User: The target is ATPase P from Pseudomonas, possibly just one domain of it: MLAIDIPGVGSLRLKHLICDYNGTLAVDGRLIDGVARRLEILGRTLALHVVTGDPLGTAEAELAALDVNLLVLSDDDQAIFKEDYLRTLGMNGVVAIGNGSNDRHMLQKSALGIAVIGPEGASSIALGAADLVALDILSALDMLTHPQRIITSLRC

The starting design is a 68-residue minibinder: NELKELRLYNPEKGRRAIIRISESATKEVLKAILIVASKLFKDFDEESKKKFKEVEKEIEEKIKEKKQ

Co-folded model of the target and the binder:
Amino acid sequence: MLAIDIPGVGSLRLKHLICDYNGTLAVDGRLIDGVARRLEILGRTLALHVVTGDPLGTAEAELAALDVNLLVLSDDDQAIFKEDYLRTLGMNGVVAIGNGSNDRHMLQKSALGIAVIGPEGASSIALGAADLVALDILSALDMLTHPQRIITSLRC
Amino acid sequence: NELKELRLYNPEKGRRAIIRISESATKEVLKAILIVASKLFKDFDEESKKKFKEVEKEIEEKIKEKKQ
Repeated sequence: MLAIDIPGVGSLRLKHLICDYNGTLAVDGRLIDGVARRLEILGRTLALHVVTGDPLGTAEAELAALDVNLLVLSDDDQAIFKEDYLRTLGMNGVVAIGNGSNDRHMLQKSALGIAVIGPEGASSIALGAADLVALDILSALDMLTHPQRIITSLRC
Repeated sequence: NELKELRLYNPEKGRRAIIRISESATKEVLKAILIVASKLFKDFDEESKKKFKEVEKEIEEKIKEKKQ
């Protein structure tokens, strides 16, 4: 569990991390260098989840060495699928990370939503739905190991 | 003891579903995956539902073995 107390806002008691795959953890279907190590560290305090349509079909192989929960569902409404999983885990215990319009509901409704611009870009809808914006996935994951960065950005 | 993955295809709808469960998954996570998985496989054929029922039993047994 990751506890973050934000003056003027409230307390976060995070148990889960949900990430989108393509455009968030990966570029061109390949896991971005440095992501695997950060997820291994975060997995000591958070349960890790990757929820994706995986249109390139690469997520399983790329994540094979990581101890994460992987849920793939092709040819469905991805925004609803991600939101349903978030709700089932308990929205108030989840930090969500994504870059696309399909992440809009999980970014908005999680306890902490982080939009990532990254090398594949980000949807303006995702940016508007999130609580924080990071310039790359490594910076986003590092916010969770350096929670003062979250506090400084969100306190009011 | 170790859950690996469930893979299902519905060629009629062009749908692919994959669930891989973390080795460190808690009871809470296993229960959440059961709920979501049961919703996902409603639209699959009877063979796929049978495979899911087998995995469902394995997950339920894993939940009974876990203390947290």

Where do they meet?

Advisor: The binder's second strand pairs with a target strand through backbone hydrogen bonds to L70, V72 and S74. The binder's following loop meets target D67, and its first helix lies against target H49, F81, Y85 and T88. All structures and outcomes here are computed predictions, with no binding measurements behind them.

User: The first round is R15N, replacing a second-strand arginine that forms a salt bridge with target D76. Would that likely compromise the binder's hold?

Advisor: Unlikely; the predicted hold stays about the same. N15 rests against target D75 instead, so the salt bridge seems dispensable. The starting design remains the best so far.

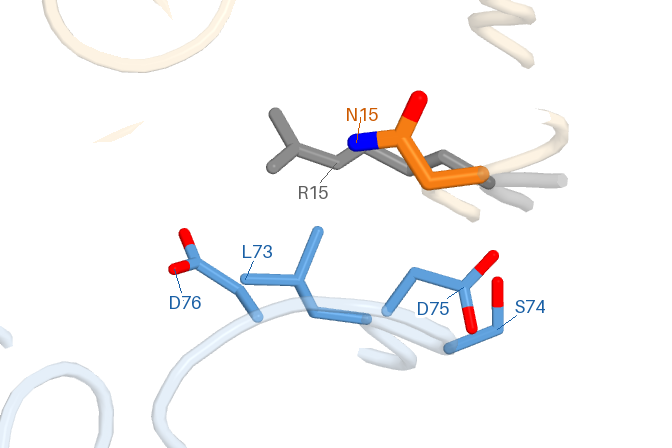
R15N is shown near target L73, S74, D75 and D76, with the old side chain gray, the new one orange and target residues blue. The close-ups each come from a single predicted structure, whose polar contacts are dashed; only those that persist from model to model count as bonds in the text.

User: Binder R7, on the first strand, pairs with target E60, while I19 on the second grazes target L70 and L71. How would the binder fare with R7D and I19A?

Advisor: Far worse than the start, by prediction. D7 has no stable target contact, and A19 only brushes target L70. Swapping a positive charge for a negative one near a glutamate is a plausible cost, but alanine may also leave the strand poorly supported. Both changes are dropped.

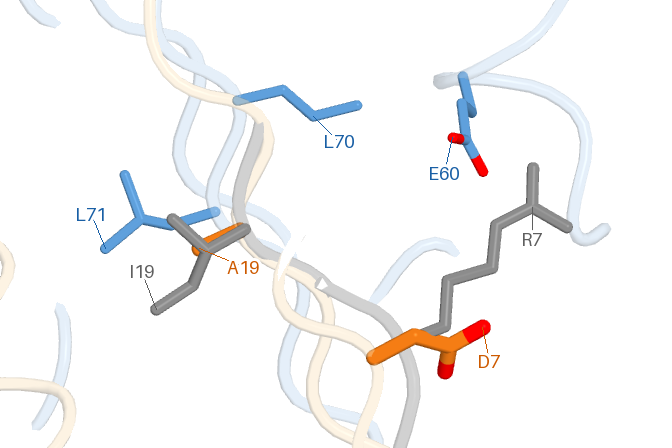
R7D and I19A are shown with target E60, L70 and L71.

User: Binder R20, on the second strand, hydrogen-bonds to the backbone of target L63 and L66. Does R20K make the binder stickier?

Advisor: No, it is modelled as about equally sticky and is not kept. K20 preserves the backbone pairing with target L70 and trades arginine's side-chain bonds for a salt bridge to target E60, which may compensate.

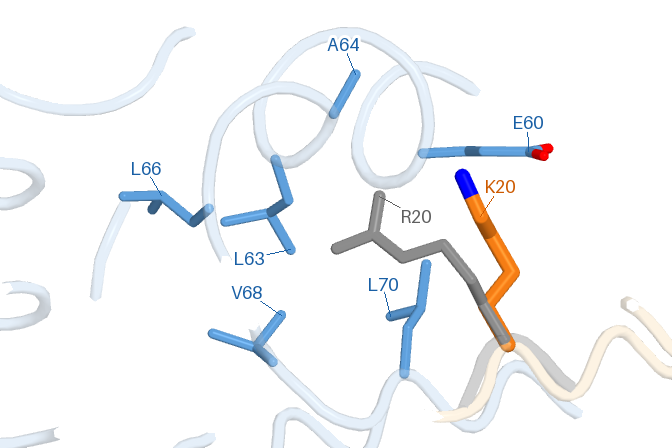
R20K is shown with target E60, L63, L66 and L70.

User: Binder A17, also on that strand, lightly contacts target V72 and L73. Would A17L weaken the hold?

Advisor: Unlikely; the hold is predicted to tighten. L17 packs against target L73, probably because its longer nonpolar side chain covers surface that alanine can hardly reach. Elsewhere, binder R15 gains a salt bridge to target D75, and binder A32 and I33 settle against target L89 and Y85. A17L is carried forward as the best design so far.

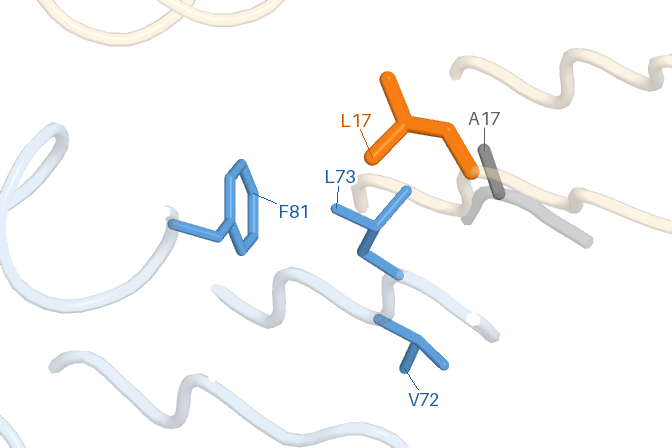
A17L is shown with target V72, L73 and F81.

User: Binder loop residue E23 bonds through its backbone to target D67, bringing like charges close, and helix residue V29 touches target H49. With E23K and V29I, how would the binder compare?

Advisor: It is predicted to be on par with the best design so far, so neither stays. K23 keeps the backbone bond without the like charge, and I29 reaches target H16 as well as H49. Binder S24 loses its backbone bond to target D67, perhaps offsetting any gain.

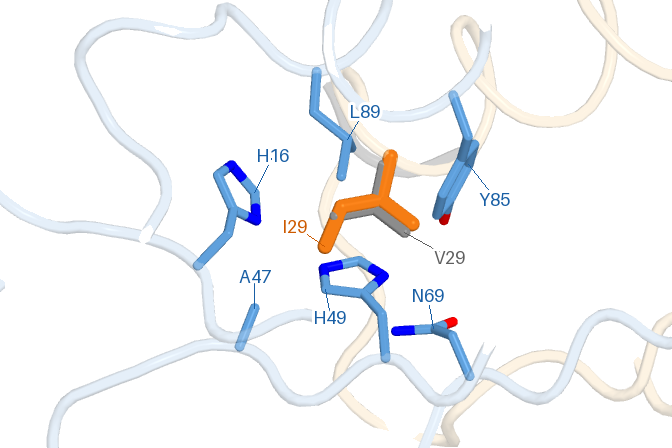
V29I is shown with target H16, H49, Y85 and L89.

User: Binder L17 sits against target L73, and I18 against target E60 and V72. Do L17I and I18W make it stickier?

Advisor: No, less sticky in the prediction, and both are dropped. I17 merely grazes target V72, and neither it nor binder R15 now packs against target L73. W18 keeps the old contacts. Isoleucine branches closer to the backbone than leucine and may fit less well, though the bulky tryptophan could contribute too.

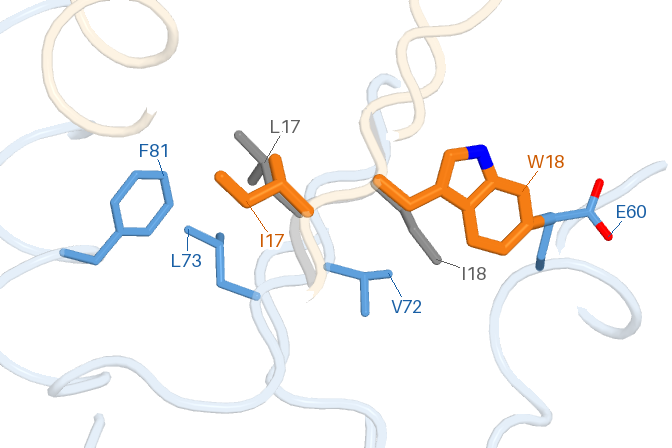
L17I and I18W are shown with target E60, V72, L73 and F81.

User: This round combines I18V and I21M. Binder I18 contacts target E60 and V72, while I21, at the strand's end, skims target V68 and N69. Would the pair compromise the hold?

Advisor: Unlikely; the computed hold is about the same, and neither is kept. V18 loses its side-chain packing but retains the backbone bond to target V72, and M21 stays peripheral. Binder K39 gains a salt bridge to target D84, while binder L40 loses its packing with target F81. At position 18, the backbone pairing may matter more than the packing.

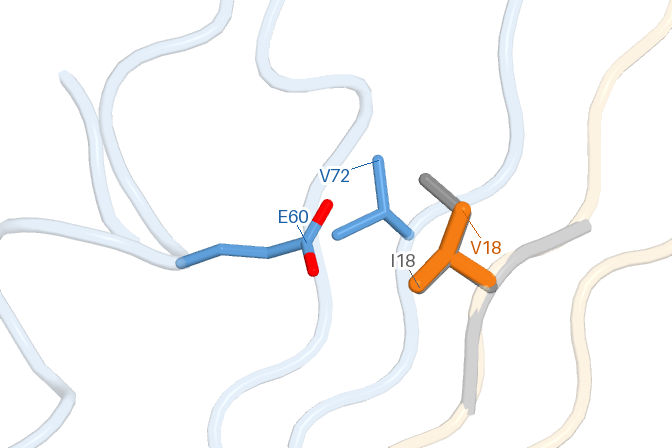
I18V is shown with target E60 and V72.

User: Were the binder to carry V29I alone, replacing the valine against target H49, how would it fare?

Advisor: Likely level with the best design so far, which stands. I29 again adds target H16, while binder I33 loses its packing with target Y85. The extra carbon seems to redistribute contact along the helix without a net benefit.

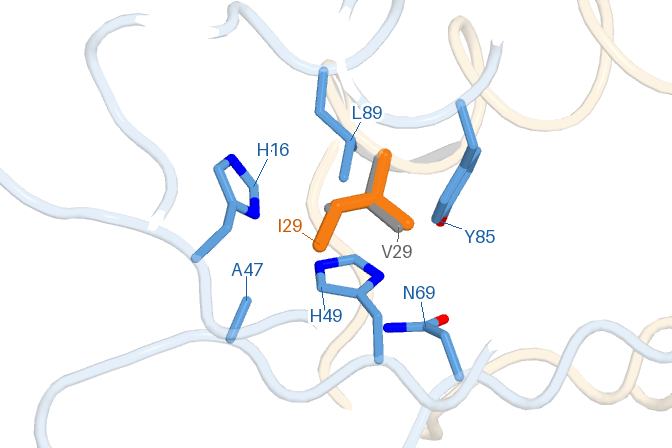
V29I is shown with target H16, A47, H49 and Y85.

User: Binder loop residue S22 hydrogen-bonds to target D67 and nestles against D67, V68 and N69. Helix residue I33 leans on target Y85. Do S22D and I33T make the binder stickier?

Advisor: No, it is predicted to be less sticky, so both are discarded. D22 puts a negative charge beside target D67, and binder residues 22 to 24 all lose their hydrogen bonds to that aspartate. T33 hardly reaches target Y85. Repulsion probably unsettles the loop, but the lost helix packing may also matter.

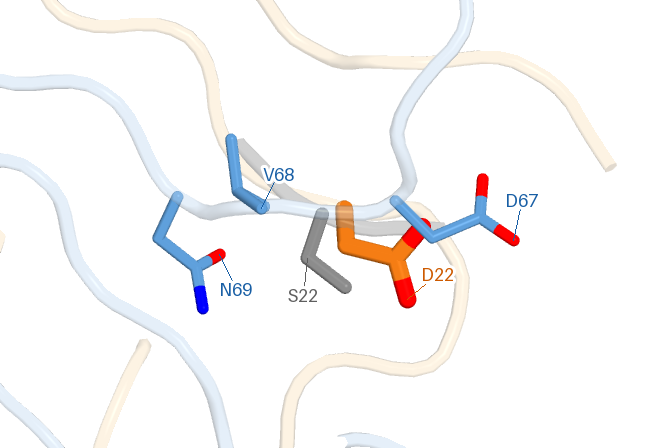
S22D is shown with target D67, V68 and N69.

User: Binder R16 ties the second strand to target S74 through backbone hydrogen bonds, and S22 bonds to target D67. Would R16Y with S22Y loosen the hold?

Advisor: Yes, the predicted hold is far weaker, and neither stays. Y16 loses the bonds to target S74. Y22 still lies against target D67 and V68, but both it and binder E23 lack the former bonds to D67. The large rings may dislodge both ends of the paired strand.

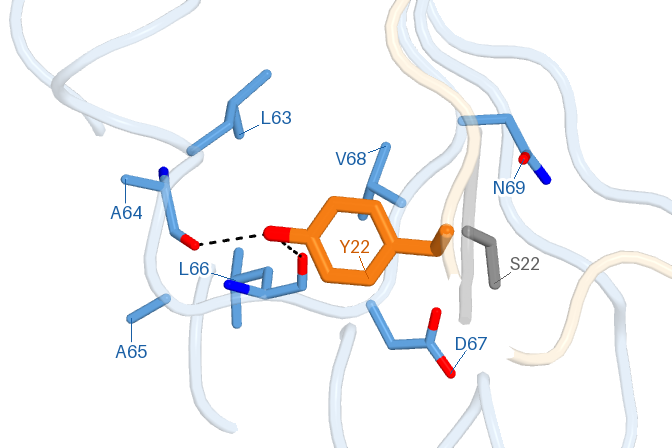
S22Y is shown with target L66, D67, V68 and N69.

User: Binder A32, in the first helix, fits against target T88 and L89. How would A32L fare?

Advisor: Likely worse than the best design so far, so alanine stays. L32 touches the same residues, but binder V29 and I33 lose their packing with target H49 and Y85. This suggests that leucine props the helix away from a surface that alanine already reaches.

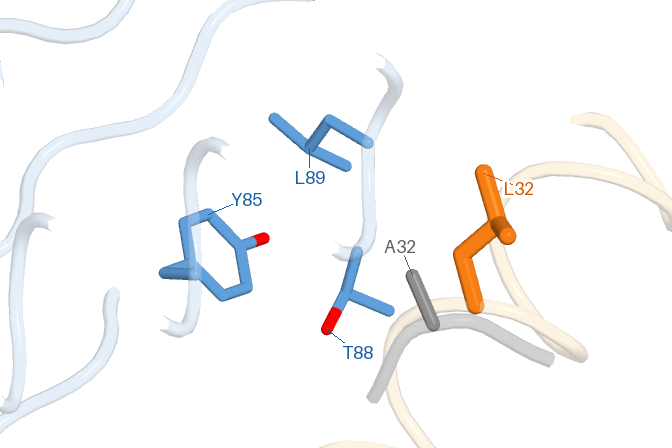
A32L is shown with target Y85, T88 and L89.

User: Binder E5 lies in a loop near the like-charged target E60, and R16 makes backbone bonds to target S74. Do E5P and R16K make the binder stickier?

Advisor: Yes, it is predicted to be stickier. P5 only grazes target E60, and K16 keeps the backbone bonds while also packing against target S74. Binder R20 adds a bond to the backbone of target V68, although the helix loses some packing at A32, I33 and L40. Relief of repulsion, a better fit for lysine, or both could explain the gain. Both changes join A17L in the best design so far.

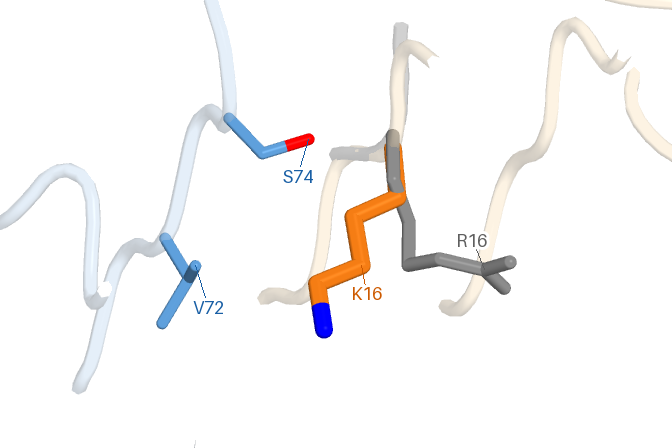
R16K is shown with target V72 and S74.

User: Binder R15 now rests on target L73, and K16 on target S74. Would R15I and K16L compromise the hold?

Advisor: Yes, the hold is expected to weaken, and both are dropped. I15 makes only glancing contacts, and L16 keeps the backbone bonds but loses the packing. Binder I19 also stops packing against target L71. Long, flexible side chains may suit this acidic edge better than branched nonpolar ones, though the earlier R15N result suggests length is not essential at 15.

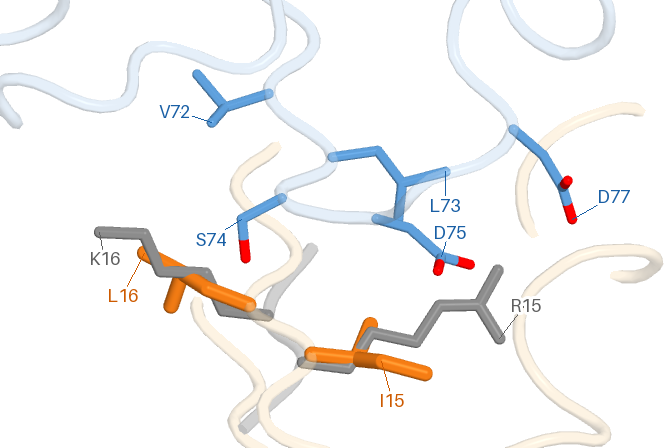
R15I and K16L are shown with target L73, S74, D75 and D77.

User: Binder R20 now bonds to the backbone of target L63, L66 and V68. Were this design to carry R20K, how would it fare?

Advisor: Likely on par with the best design so far, so arginine stays. K20 bonds to the backbone of target A64 and remains paired with target L70. As before, lysine seems to find a substitute partner.

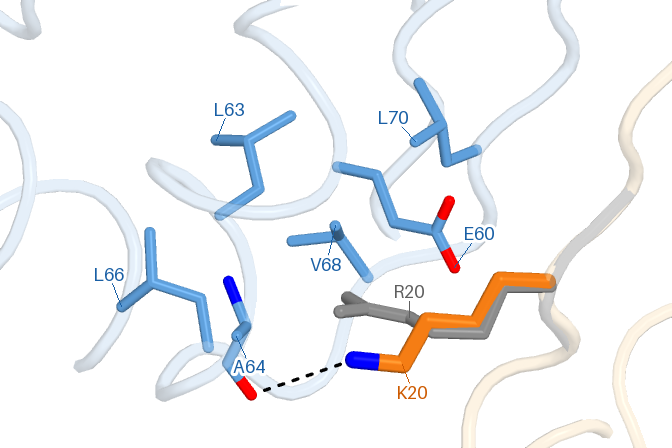
R20K is shown with target L63, A64, L66, V68 and L70.

User: Binder R15 contacts target L73, while K62, in the second helix, has no consistent target contact. Do R15N and K62W make the binder stickier?

Advisor: No, it is modelled as far less sticky, and neither is kept. N15 rests against target D75, W62 still has no stable partner on the target, and the first helix even gains some packing. These contacts do not explain the drop. R15N was neutral alone, which casts suspicion on K62W, but that was in a different design.

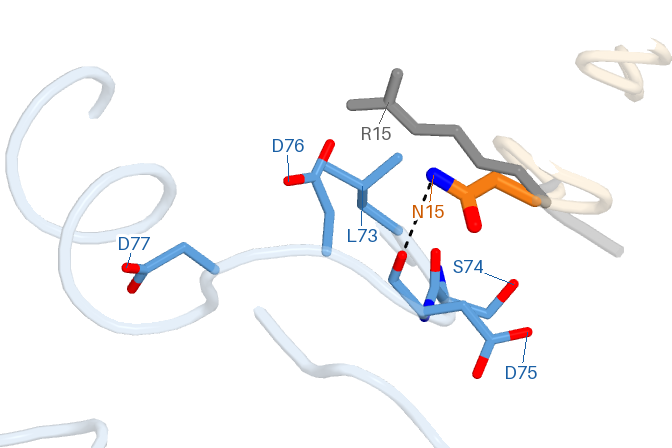
R15N is shown with target L73, S74, D75 and D76.

User: S22A removes the binder hydroxyl that bonds to target D67. Would it weaken the hold?

Advisor: Yes, the predicted hold weakens, so serine stays. A22 keeps the packing and the backbone bond to target N69, but cannot make the side-chain bond to D67. Binder I19 also loses its packing with target L71. Since alanine adds neither bulk nor charge, the hydroxyl itself probably matters.

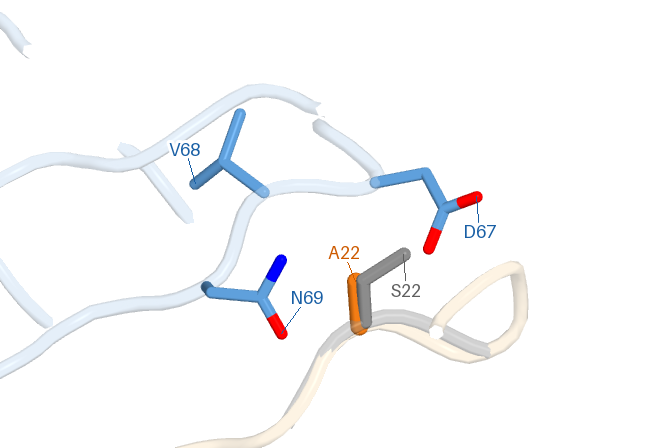
S22A is shown with target D67, V68 and N69.

User: Which design is best overall?

Advisor: The one carrying E5P, R16K and A17L, predicted to be far better than the start, with a confidently modelled interface: NELKPLRLYNPEKGRKLIIRISESATKEVLKAILIVASKLFKDFDEESKKKFKEVEKEIEEKIKEKKQ

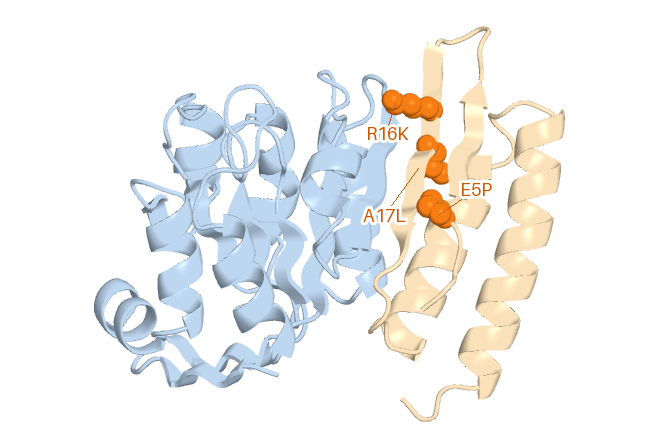
The whole final complex is shown with the target pale blue, the binder pale orange and the side chains changed by E5P, R16K and A17L as orange spheres.

User: What does this target want from a binder?

Advisor: The predictions favor a strand whose backbone at positions 16, 18 and 20 pairs with target S74, V72 and L70. The clearest side-chain preferences are leucine at 17 against target L73, serine at 22 bonding to target D67, and a small residue at 32 facing target T88. Position 20 accepts arginine or lysine, and 29 accepts valine or isoleucine. Nonpolar I35, V36 and L40 complete the binder's helical face, with K39 pairing with target D84.

Less certainly, because the changes came in pairs, the predictions favor arginine at 7 and an uncharged residue at 5 near target E60, plus lysine at 16. They disfavor acidic side chains at 7 or 22, added bulk at 32, tyrosines at 16 and 22 together, and branched nonpolar residues at 15 and 16 together.